Engineer: What is the target, and where does the binder sit on it?

Analyst: It is a (p)ppGpp synthase/HD superfamily hydrolase from Hyphomicrobiales, possibly a single domain. The binder, an antibody Fv, covers a glycine-rich loop near the N-terminus and a helix-and-loop region near the C-terminus. All the structures and outcomes here come from computation, and none has been measured.

Engineer: The target sequence is: MTYEAQLKKAIDIATKAHEGQSSKTGGPFIDHVRRVAEHVTGEDETLVAWLHDVVEKGPGWTFERLREEGFSQRVIDAVDAMSKRDGEDYFDFVRRSIESPLARPVKRADLTDNLAQMRQMGGDGGKFAEGLRILGETYPA

The starting heavy chain (HC) and light chain (LC) are: VH: EVQLQQSGAELVRPGALVKLSCKASGFTITDYYIHWVKQRPEQGLEWIGWIDPEDGLWIYDPRFRGKASITADTSSNTAYLQLSSLTSEDAAVYYCATLLTEPYTAMDYWGQGTTLTVSA VL: DIQMTQSPSSLFASLGGKVTITCKASQDINKFLAWFQHKPGKGPRLLIHYASTLQPGIPSRFSGSGSGRDYSFSISNLEPEDIATYYCLQHYGGITFGGGTKLEIK

Computed backbone of the complex, before any changes:
């Protein structure tokens, strides 16, 4: 399956999975997903960005179902790294996500978008800022 | 049985501070966002803000910044609304509300309301 | 700011009849609209989310529809328990309630 075909499929899956969902700052949740995808530059990174909340927040979606749709295990493992587990401490989750080289740039874009959206609404985005600090300490540019 | 039980009616003086409570039973507040809503007679419902008790994220409507402070105590399964520098415009019924699921879809459970009266 | 204009502000209707309430948003809210029932002495009750999806346990005589800026809520086969004030709520950008509709039954 070509990258273009995979990208179209990832966008279609994410759009359907997030239909009717809003972000914590309002508006369609899919807009958050799109902005994250727009702020990464690799092909696999872009696929991971579009899919990064599908298993966590999309009804009926599993990692096996993504495999059945034809996504590589490399992409699926990165989506798994981006998926918070029940009862997981948020900063342990951030550390787990950034250990994956493929998920790391996607997690940076995700934290950056969440922080920007919280700040635009005048809310507290401190946990997202701390996540970015942890990422920058662990993987200095 | 899922309930949000709010504290009783308050009568306070202008300029004072009040803290209203919203205790959850039948569920754990760390699984939800907790919203607060104000209702004045003839003015309908106004959204104040929300808190995510799990990680302390919050947002306030600009009209309530500096007036309202929303907090949560996970050990008592209780959310709070603090209102400061009270005036007659703060006299209202205040509701807490929550969502069952993420991502946010709509407020699903509501408390019974707390009446706040402000008089000299 | 997204403004919600709810109409009418009050209604009279007969038992067994049907009523329709509308909400118009100042901009496209992409179906991020909910309908609530509010009775005196109680907190509001969510009836419908995402413009048209009934909450579990809500009778099918309640319905919602709409898209873009224009949304409708209907109650058919009116019963005495339907006496209440009804509100729409948008959550596309911030959170804004409509002005409410008081339903009375003769």
């Amino acid at each position: 399956m070509t990258y273009e075909a995979q990208l179209k499929k990832a966008i279609d899956i994410a759009t359907k999975a997030h239909e009717g969902q809003s972000s914590k700052t309002g508006g369609p949740f899919i807009d958050h997903v799109r902005r994250v995808a727009e702020h990464v530059t690799g092909e696999d990174e872009t696929l991971v960005a579009w899919l990064h909340d599908v298993v966590e927040k999309g009804p009926g979606w599993t990692f096996e179902r993504l495999r059945e749709e034809g996504f590589s295990q490399r992409v699926i493992d990165a989506v798994d790294a981006m998926s918070k587990r029940d009862g997981e401490d948020y900063f342990d989750f951030v550390r787990r996500s950034i250990e994956s080289p493929l998920a790391r740039p996607v997690k940076r874009a995700d934290l950056t978008d969440n922080l920007a959206q919280m700040r635009q609404m005048g809310g507290d985005g401190g946990k997202f800022a701390e996540g970015l600090r942890i990422l920058g300490e662990t993987y200095p540019a | 049985e899922v309930q949000l039980q709010q504290s009783g009616a308050e009568l306070v003086r202008p300029g004072a501070l009040v803290k209203l409570s919203c205790k959850a039973s039948g569920f754990t507040i760390t699984d939800y966002y907790i919203h607060w809503v104000k209702q004045r007679p003839e003015q309908g419902l106004e959204w104040i803000g929300w808190i995510d008790p799990e990680d302390g994220l919050w947002i306030y409507d600009p009209r309530f910044r500096g007036k309202a402070s929303i907090t949560a105590d996970t050990s008592s399964n209780t959310a709070y609304l603090q209102l400061s520098s009270l005036t007659s415009e703060d006299a209202a019924v205040y509701y807490c509300a929550t969502l069952l699921t993420e991502p946010y879809t709509a407020m699903d459970y509501w408390g019974q309301g707390t009446t706040l009266t402000v008089s000299a | 700011d997204i403004q919600m204009t709810q109409s009418p502000s009050s209604l009279f209707a007969s038992l067994g009849g049907k009523v329709t309430i509308t909400c118009k948003a100042s901009q496209d809210i992409n179906k991020f609209l909910a309908w609530f029932q509010h009775k005196p002495g109680k907190g509001p009750r969510l009836l419908i989310h995402y413009a048209s999806t009934l909450q579990p346990g809500i009778p099918s005589r309640f319905s919602g529809s709409g898209s873009g800026r224009d949304y409708s809520f209907s109650i058919s086969n009116l019963e005495p328990e339907d006496i209440a004030t009804y509100y729409c709520l948008q959550h596309y950008g911030g959170i804004t309630f409509g002005g409410g509709t008081k339903l009375e039954i003769k």

How do they meet the target?

Analyst: Numbering runs sequentially along each chain, and residues without HC or LC belong to the target. The light chain lies along the loop from Glu19 to Pro28. The heavy chain's CDR-H2 reaches from Lys24 to the region between Met118 and Phe128, while CDR-H3 touches Gln21 and Lys57.

Engineer: What happens with HC Leu57→Met/HC Tyr104→Glu/LC His91→Asn/LC Tyr92→Asn?

Analyst: The modelled interaction gets stronger, and this mutant becomes the working design. In CDR-H2, HC Met57 keeps leucine's packing against Lys24, Met118, Lys127 and Phe128, though not Gly125. In CDR-H3, HC Tyr104 only grazed the target, and glutamate makes no lasting contact.

In CDR-L3, LC Asn91 preserves the hydrogen bond to Ser22 and adds a backbone bond to Gly27. LC Asn92 keeps its own backbone bond to Gly27 but loses tyrosine's packing, while LC Asn30 now meets Pro28. Small polar residues may fit this loop well, but the credit belongs to the set.

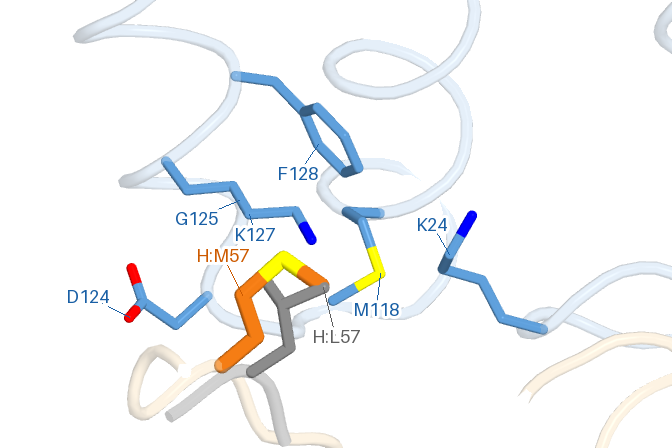
HC Leu57→Met is shown near Lys24, Met118, Lys127 and Phe128, with the old side chain gray, the new one orange and the target's residues blue. These views use one predicted model apiece and draw its polar contacts as dashes; the text follows the consensus of the predictions, so the two can differ.

Engineer: What about LC Asn91→Ser?

Analyst: That is expected to hurt, so asparagine stays. The backbone bond to Gly27 survives, but the hydrogen bond to Ser22 disappears. Serine is also polar, yet probably too short to reach the same partner.

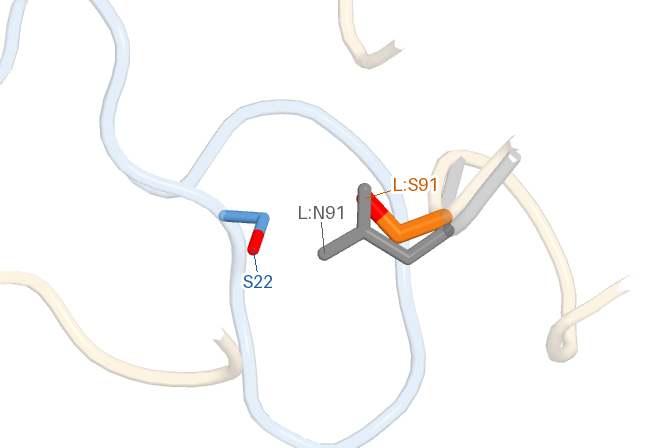
LC Asn91→Ser is shown beside Ser22.

Engineer: And HC Trp50→Asn, in CDR-H2?

Analyst: The modelled interaction weakens. Tryptophan rests against Lys24 and Met118, whereas asparagine hardly reaches Lys24. HC Met57 also loses Met118, picking up Asp124, and HC Ile59 loses Met121. The broad ring seems to support a whole nonpolar cluster, so it is kept.

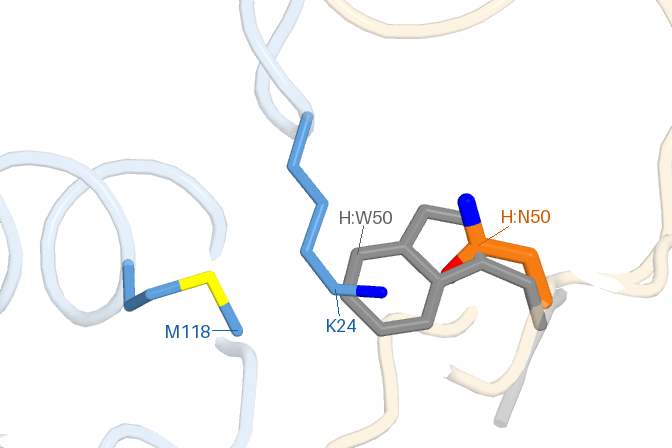
HC Trp50→Asn is shown with Lys24 and Met118.

Engineer: How does HC Met57→Phe/HC Ile59→Val/LC Asn30→Arg/LC Tyr50→Arg fare?

Analyst: It is expected to hurt badly and is dropped. In the working design, the two HC residues cover Met118 and its neighbours, LC Asn30 touches Pro28, and LC Tyr50 hydrogen-bonds to Glu19 and lies against Gly20. The mutant has no reliable placement on the target, so its contacts cannot be read and no single change can be blamed.

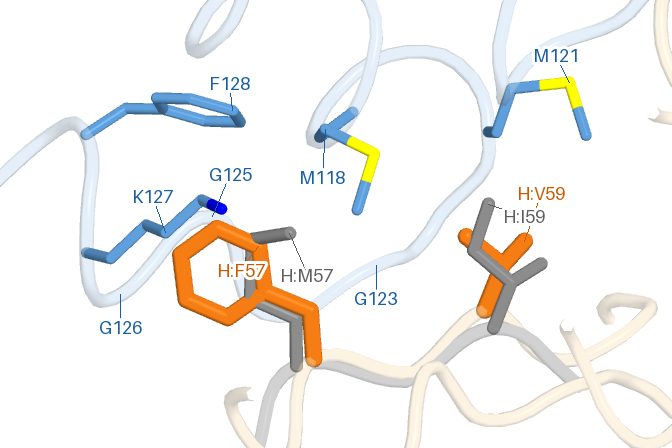
HC Met57→Phe/HC Ile59→Val is shown near Met118, Met121, Lys127 and Phe128.

Engineer: What follows from HC Pro103→Arg/LC Phe32→Arg/LC Tyr50→Trp/LC Asn92→Asp?

Analyst: A much weaker modelled interaction, and the working design stands. HC Pro103 had rested on Gln21 and Lys57, and LC Phe32 on the loop from Gly20 to Pro28. LC Tyr50 had bonded to Glu19, and LC Asn92 to Gly27. The mutant's position is now too uncertain to describe. Crowding new charges around this loop may be costly, but that is conjecture.

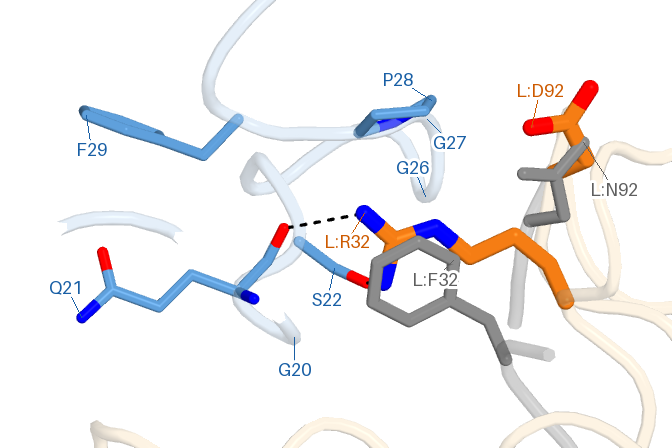
LC Phe32→Arg/LC Asn92→Asp is shown near Gly20, Gln21, Ser22, Gly27 and Pro28.

Engineer: What does HC Asp55→Glu do?

Analyst: It is expected to hurt, and aspartate remains. This CDR-H2 residue forms a salt bridge with Lys127. Glutamate touches Lys127 and Tyr90 but makes no bridge. The charge is the same, so the extra carbon probably leaves the carboxylate poorly placed.

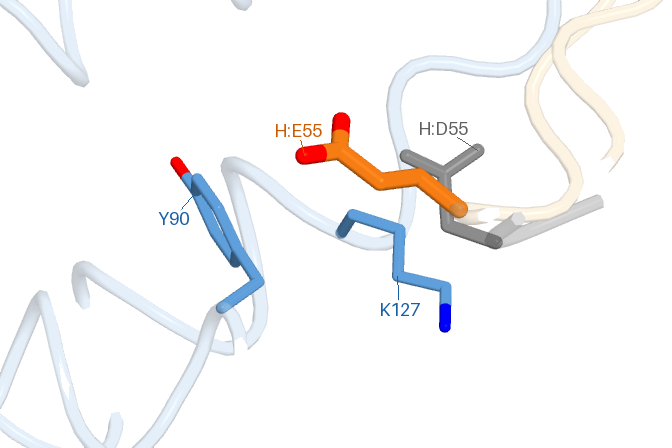
HC Asp55→Glu is shown with Tyr90 and Lys127.

Engineer: And LC Phe32→Tyr, in CDR-L1?

Analyst: The modelled interaction gets weaker, so tyrosine is not adopted. Phenylalanine lies across Gly20, Gln21, Ser22, Gly27 and Pro28. Tyrosine gains hydrogen bonds to the backbone of Gly20 and Gln21 but loses Ser22 and Gly27, and LC Asn30 slips off Pro28. The new bonds apparently do not repay the disturbed packing.

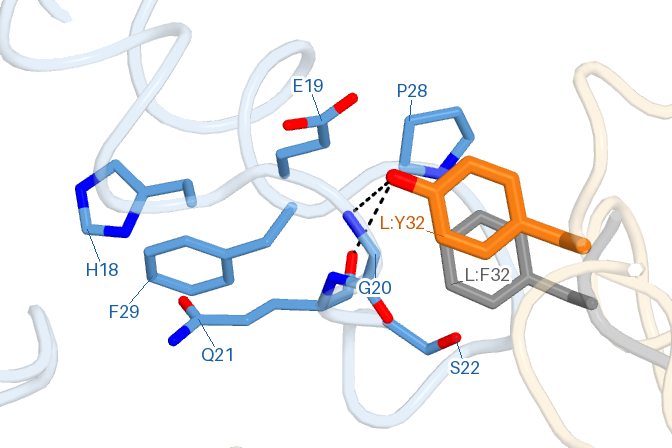
LC Phe32→Tyr is shown near Gly20, Gln21, Ser22 and Pro28.

Engineer: What about HC Ile59→Val/LC Asn91→Gly/LC Asn92→Glu/LC Gly93→Asp?

Analyst: That set is expected to hurt a great deal and is discarded. It alters the residue covering Met118 and Met121, both asparagines bonded to Gly27, and a glycine that skims Thr25 to Gly27. No dependable arrangement of the complex emerges. Adjacent acids and relocated glycine flexibility could reshape CDR-L3, though the cause is unresolved.

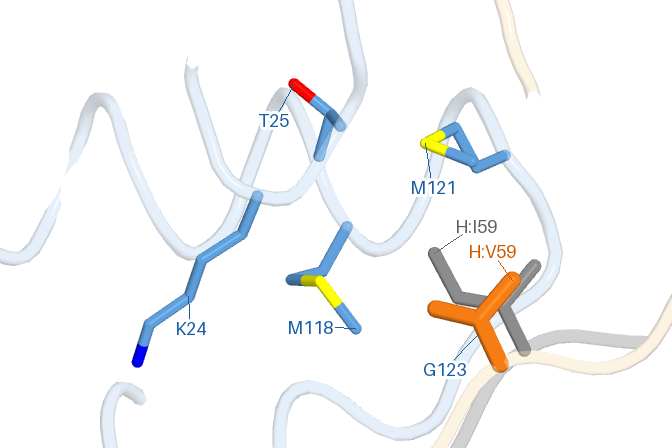
HC Ile59→Val is shown near Lys24, Thr25, Met118 and Met121.

Engineer: How does LC Gly94→Tyr turn out?

Analyst: It is expected to help, and it joins the working design. This CDR-L3 glycine only brushed Thr25 and Met121. Tyrosine packs against Met121 and hydrogen-bonds to its backbone, pairing a ring with a greasy side chain and a polar group with the main chain. That seems to outweigh losing LC Asn92's backbone bond to Gly27.

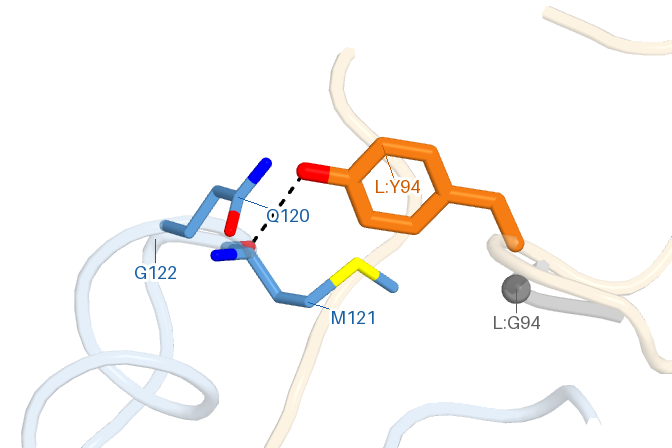
LC Gly94→Tyr is shown beside Gln120, Met121 and Gly122.

Engineer: And HC Asp55→Trp?

Analyst: The modelled interaction is about the same, so the working design keeps aspartate. The salt bridge to Lys127 goes, but tryptophan lies against Tyr90, Phe91 and Lys127. Aromatic packing plausibly makes up for the lost bridge in a way glutamate could not.

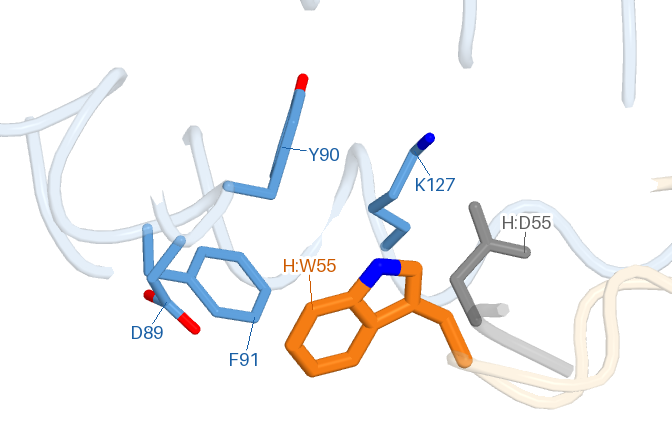
HC Asp55→Trp is shown with Tyr90, Phe91 and Lys127.

Engineer: What comes of HC Ile59→Leu/LC Asn30→Ser/LC Asn91→Tyr/LC Gly93→Lys?

Analyst: It is expected neither to help nor to hurt, and is not carried forward. HC Leu59 keeps Met121 but loses Met118, and LC Ser30 scarcely reaches Pro28. LC Tyr91 trades the backbone bond to Gly27 for packing on Ser22, while LC Asn92 regains its bond to Gly27. LC Lys93 leans on Met121, which glycine only brushed. Gains and losses may be cancelling.

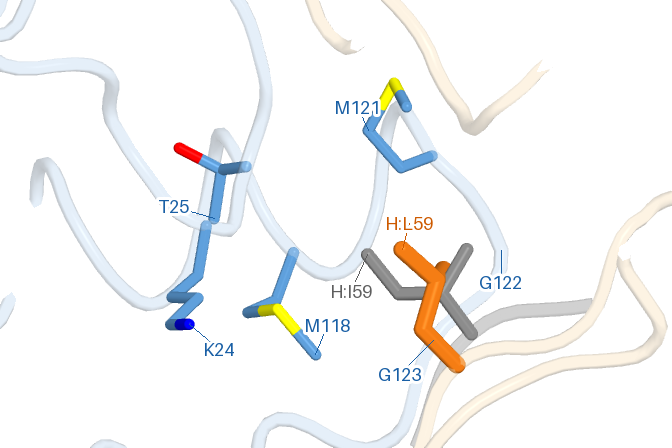
HC Ile59→Leu is shown near Thr25, Met118 and Met121.

Engineer: What about HC Ile59→Val alone?

Analyst: The modelled interaction gets weaker, and isoleucine stays. Valine still touches Met118 and Met121, so the direct contacts explain little. It may fill the space less snugly, and LC Asn91 also loses its backbone bond to Gly27. This change appeared in two of the heavily weakened mutants, but that does not show it caused their collapse.

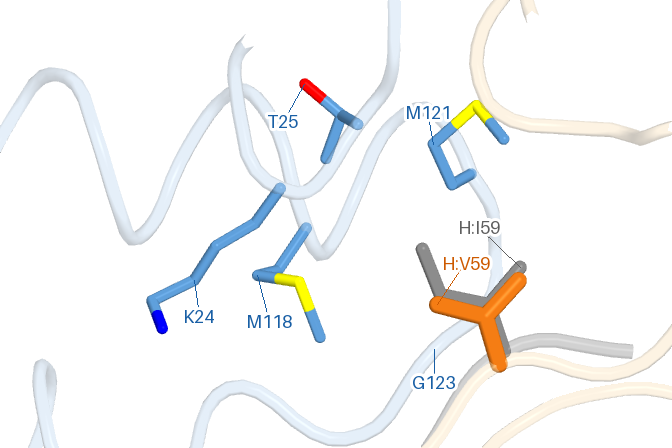
HC Ile59→Val is shown with Thr25, Met118 and Met121.

Engineer: And LC Asn92→Ser?

Analyst: The modelled interaction is essentially unchanged, so asparagine is retained. By now it only rests against Gly27, and serine passes lightly by Gly26 and Gly27. This side chain appears to contribute little.

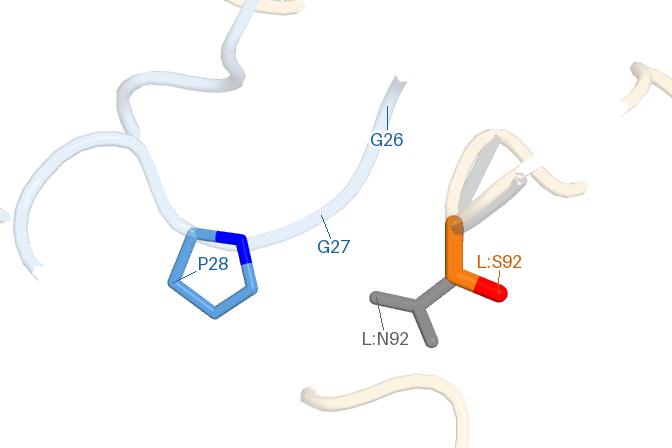
LC Asn92→Ser is shown near Gly26, Gly27 and Pro28.

Engineer: How does HC Asp52→Glu/HC Leu99→Thr/LC Tyr94→Gly/LC Ile95→Pro do?

Analyst: Together they are expected to hurt, and none is kept. HC Glu52 forms a salt bridge with Lys127 that aspartate did not, and LC Asn92 recovers its bond to Gly27. HC position 99 and LC position 95 have no stable target contact before or after. LC Gly94 gives up the packing and hydrogen bond at Met121. That reversal is the likeliest cause, since tyrosine was favored on its own, although the other changes may contribute.

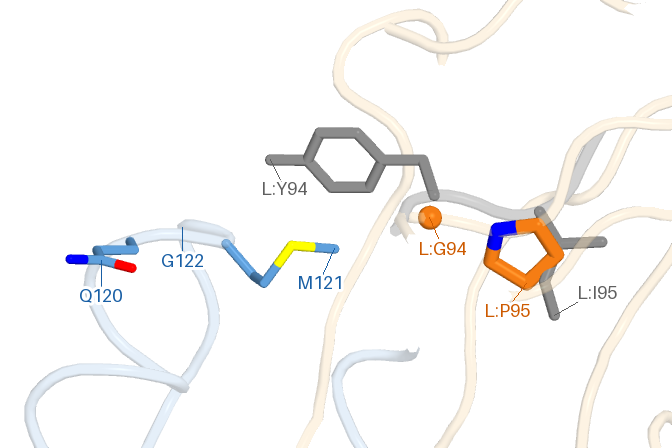
LC Tyr94→Gly/LC Ile95→Pro is shown near Gln120, Met121 and Gly122.

Engineer: What happens with HC Glu102→Gly, in CDR-H3?

Analyst: No real difference is expected, and glutamate stays. Its salt bridge with Lys57 gives way to a hydrogen bond from the glycine backbone to Ser22. The exchange may be even, or the bridge may be worth little, as is common for charge pairs exposed to water.

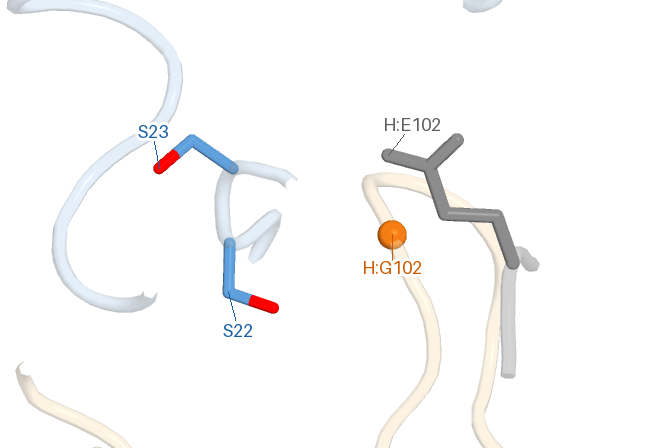
HC Glu102→Gly is shown near Ser22 and Ser23, with the old binder laid onto the new pose.

Engineer: And LC Phe32→Pro?

Analyst: A weaker modelled interaction results, so it is set aside. Of the stretch that phenylalanine covers, proline touches only Gly27. LC Tyr50 loses its hydrogen bond to Glu19, although HC Pro103 gains Phe29. Proline is probably too short to span the loop, and it also constrains the CDR-L1 backbone.

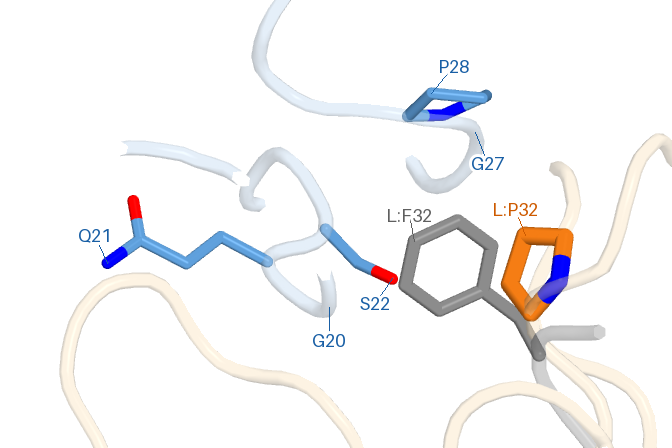
LC Phe32→Pro is shown with Gly20, Gln21, Ser22, Gly27 and Pro28.

Engineer: What about LC Phe32→Met?

Analyst: This is expected to help, and methionine enters the working design. It lets go of Gly20 and Gln21 but keeps Ser22, Gly27 and Pro28, while HC Pro103 gains contact with Lys57. The bond from LC Tyr50 to Glu19 is lost here too, so that loss alone is unlikely to explain proline's result. Tyrosine and proline both gave up Ser22, and a flexible nonpolar chain may settle into this spot more comfortably than a ring.

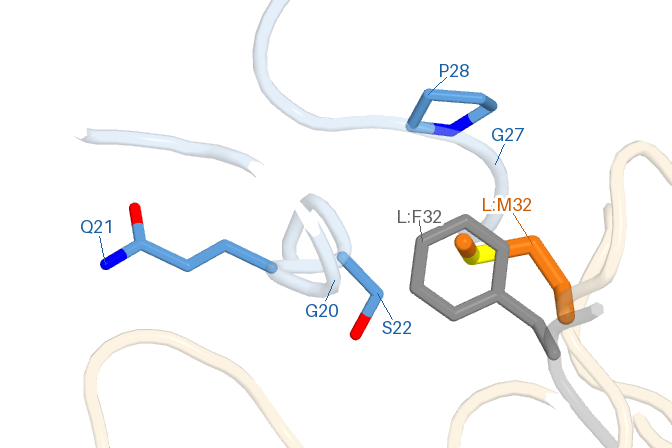
LC Phe32→Met is shown with Gly20, Gln21, Ser22, Gly27 and Pro28.

Engineer: Which design is best overall?

Analyst: That one, with the sequences: VH: EVQLQQSGAELVRPGALVKLSCKASGFTITDYYIHWVKQRPEQGLEWIGWIDPEDGMWIYDPRFRGKASITADTSSNTAYLQLSSLTSEDAAVYYCATLLTEPETAMDYWGQGTTLTVSA VL: DIQMTQSPSSLFASLGGKVTITCKASQDINKMLAWFQHKPGKGPRLLIHYASTLQPGIPSRFSGSGSGRDYSFSISNLEPEDIATYYCLQNNGYITFGGGTKLEIK

It carries HC Leu57→Met/HC Tyr104→Glu/LC Phe32→Met/LC His91→Asn/LC Tyr92→Asn/LC Gly94→Tyr. Its modelled interaction is far stronger than the starting design's, and the interface is predicted with confidence.

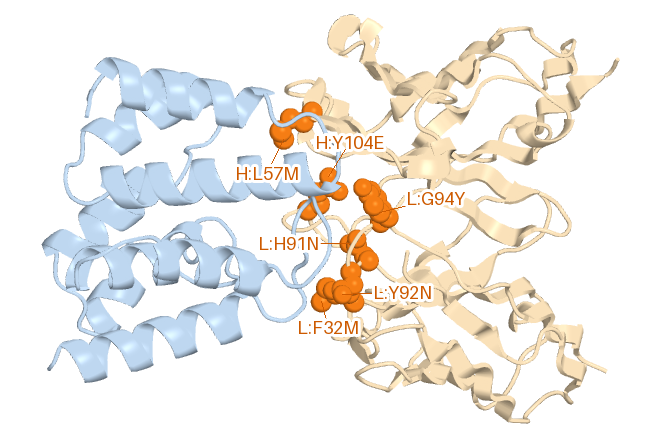
The whole final complex is shown with the target pale blue, the binder pale orange and the side chains that differ from the start as orange spheres.

Engineer: So what does this target want from a binder?

Analyst: The predictions favor substantial nonpolar side chains around Lys24, Met118 and Met121, supplied by HC Trp50, HC Met57 and HC Ile59. They also favor LC Tyr94, which both covers Met121 and bonds to its backbone. In the final model, HC Tyr33 adds packing on Lys24, HC Trp58 pairs with the Asp124 backbone, and framework HC Arg65 bonds to the Met121 backbone, though none of these three was varied.

Along Ser22, Gly27 and Pro28, the preference is for flexible, nonpolar LC Met32 beside polar LC Asn91. Near Lys127, HC position 55 takes either a short acid or a large aromatic. LC position 92 tolerates serine, and HC position 102 tolerates glycine.

The predictions argue against shrinking HC Trp50, HC Ile59, LC Asn91 or LC Tyr94, against glutamate at HC position 55, and against tyrosine or proline at LC position 32. Adding several charges to the loop-facing residues at once also looks risky, though those changes were never separated.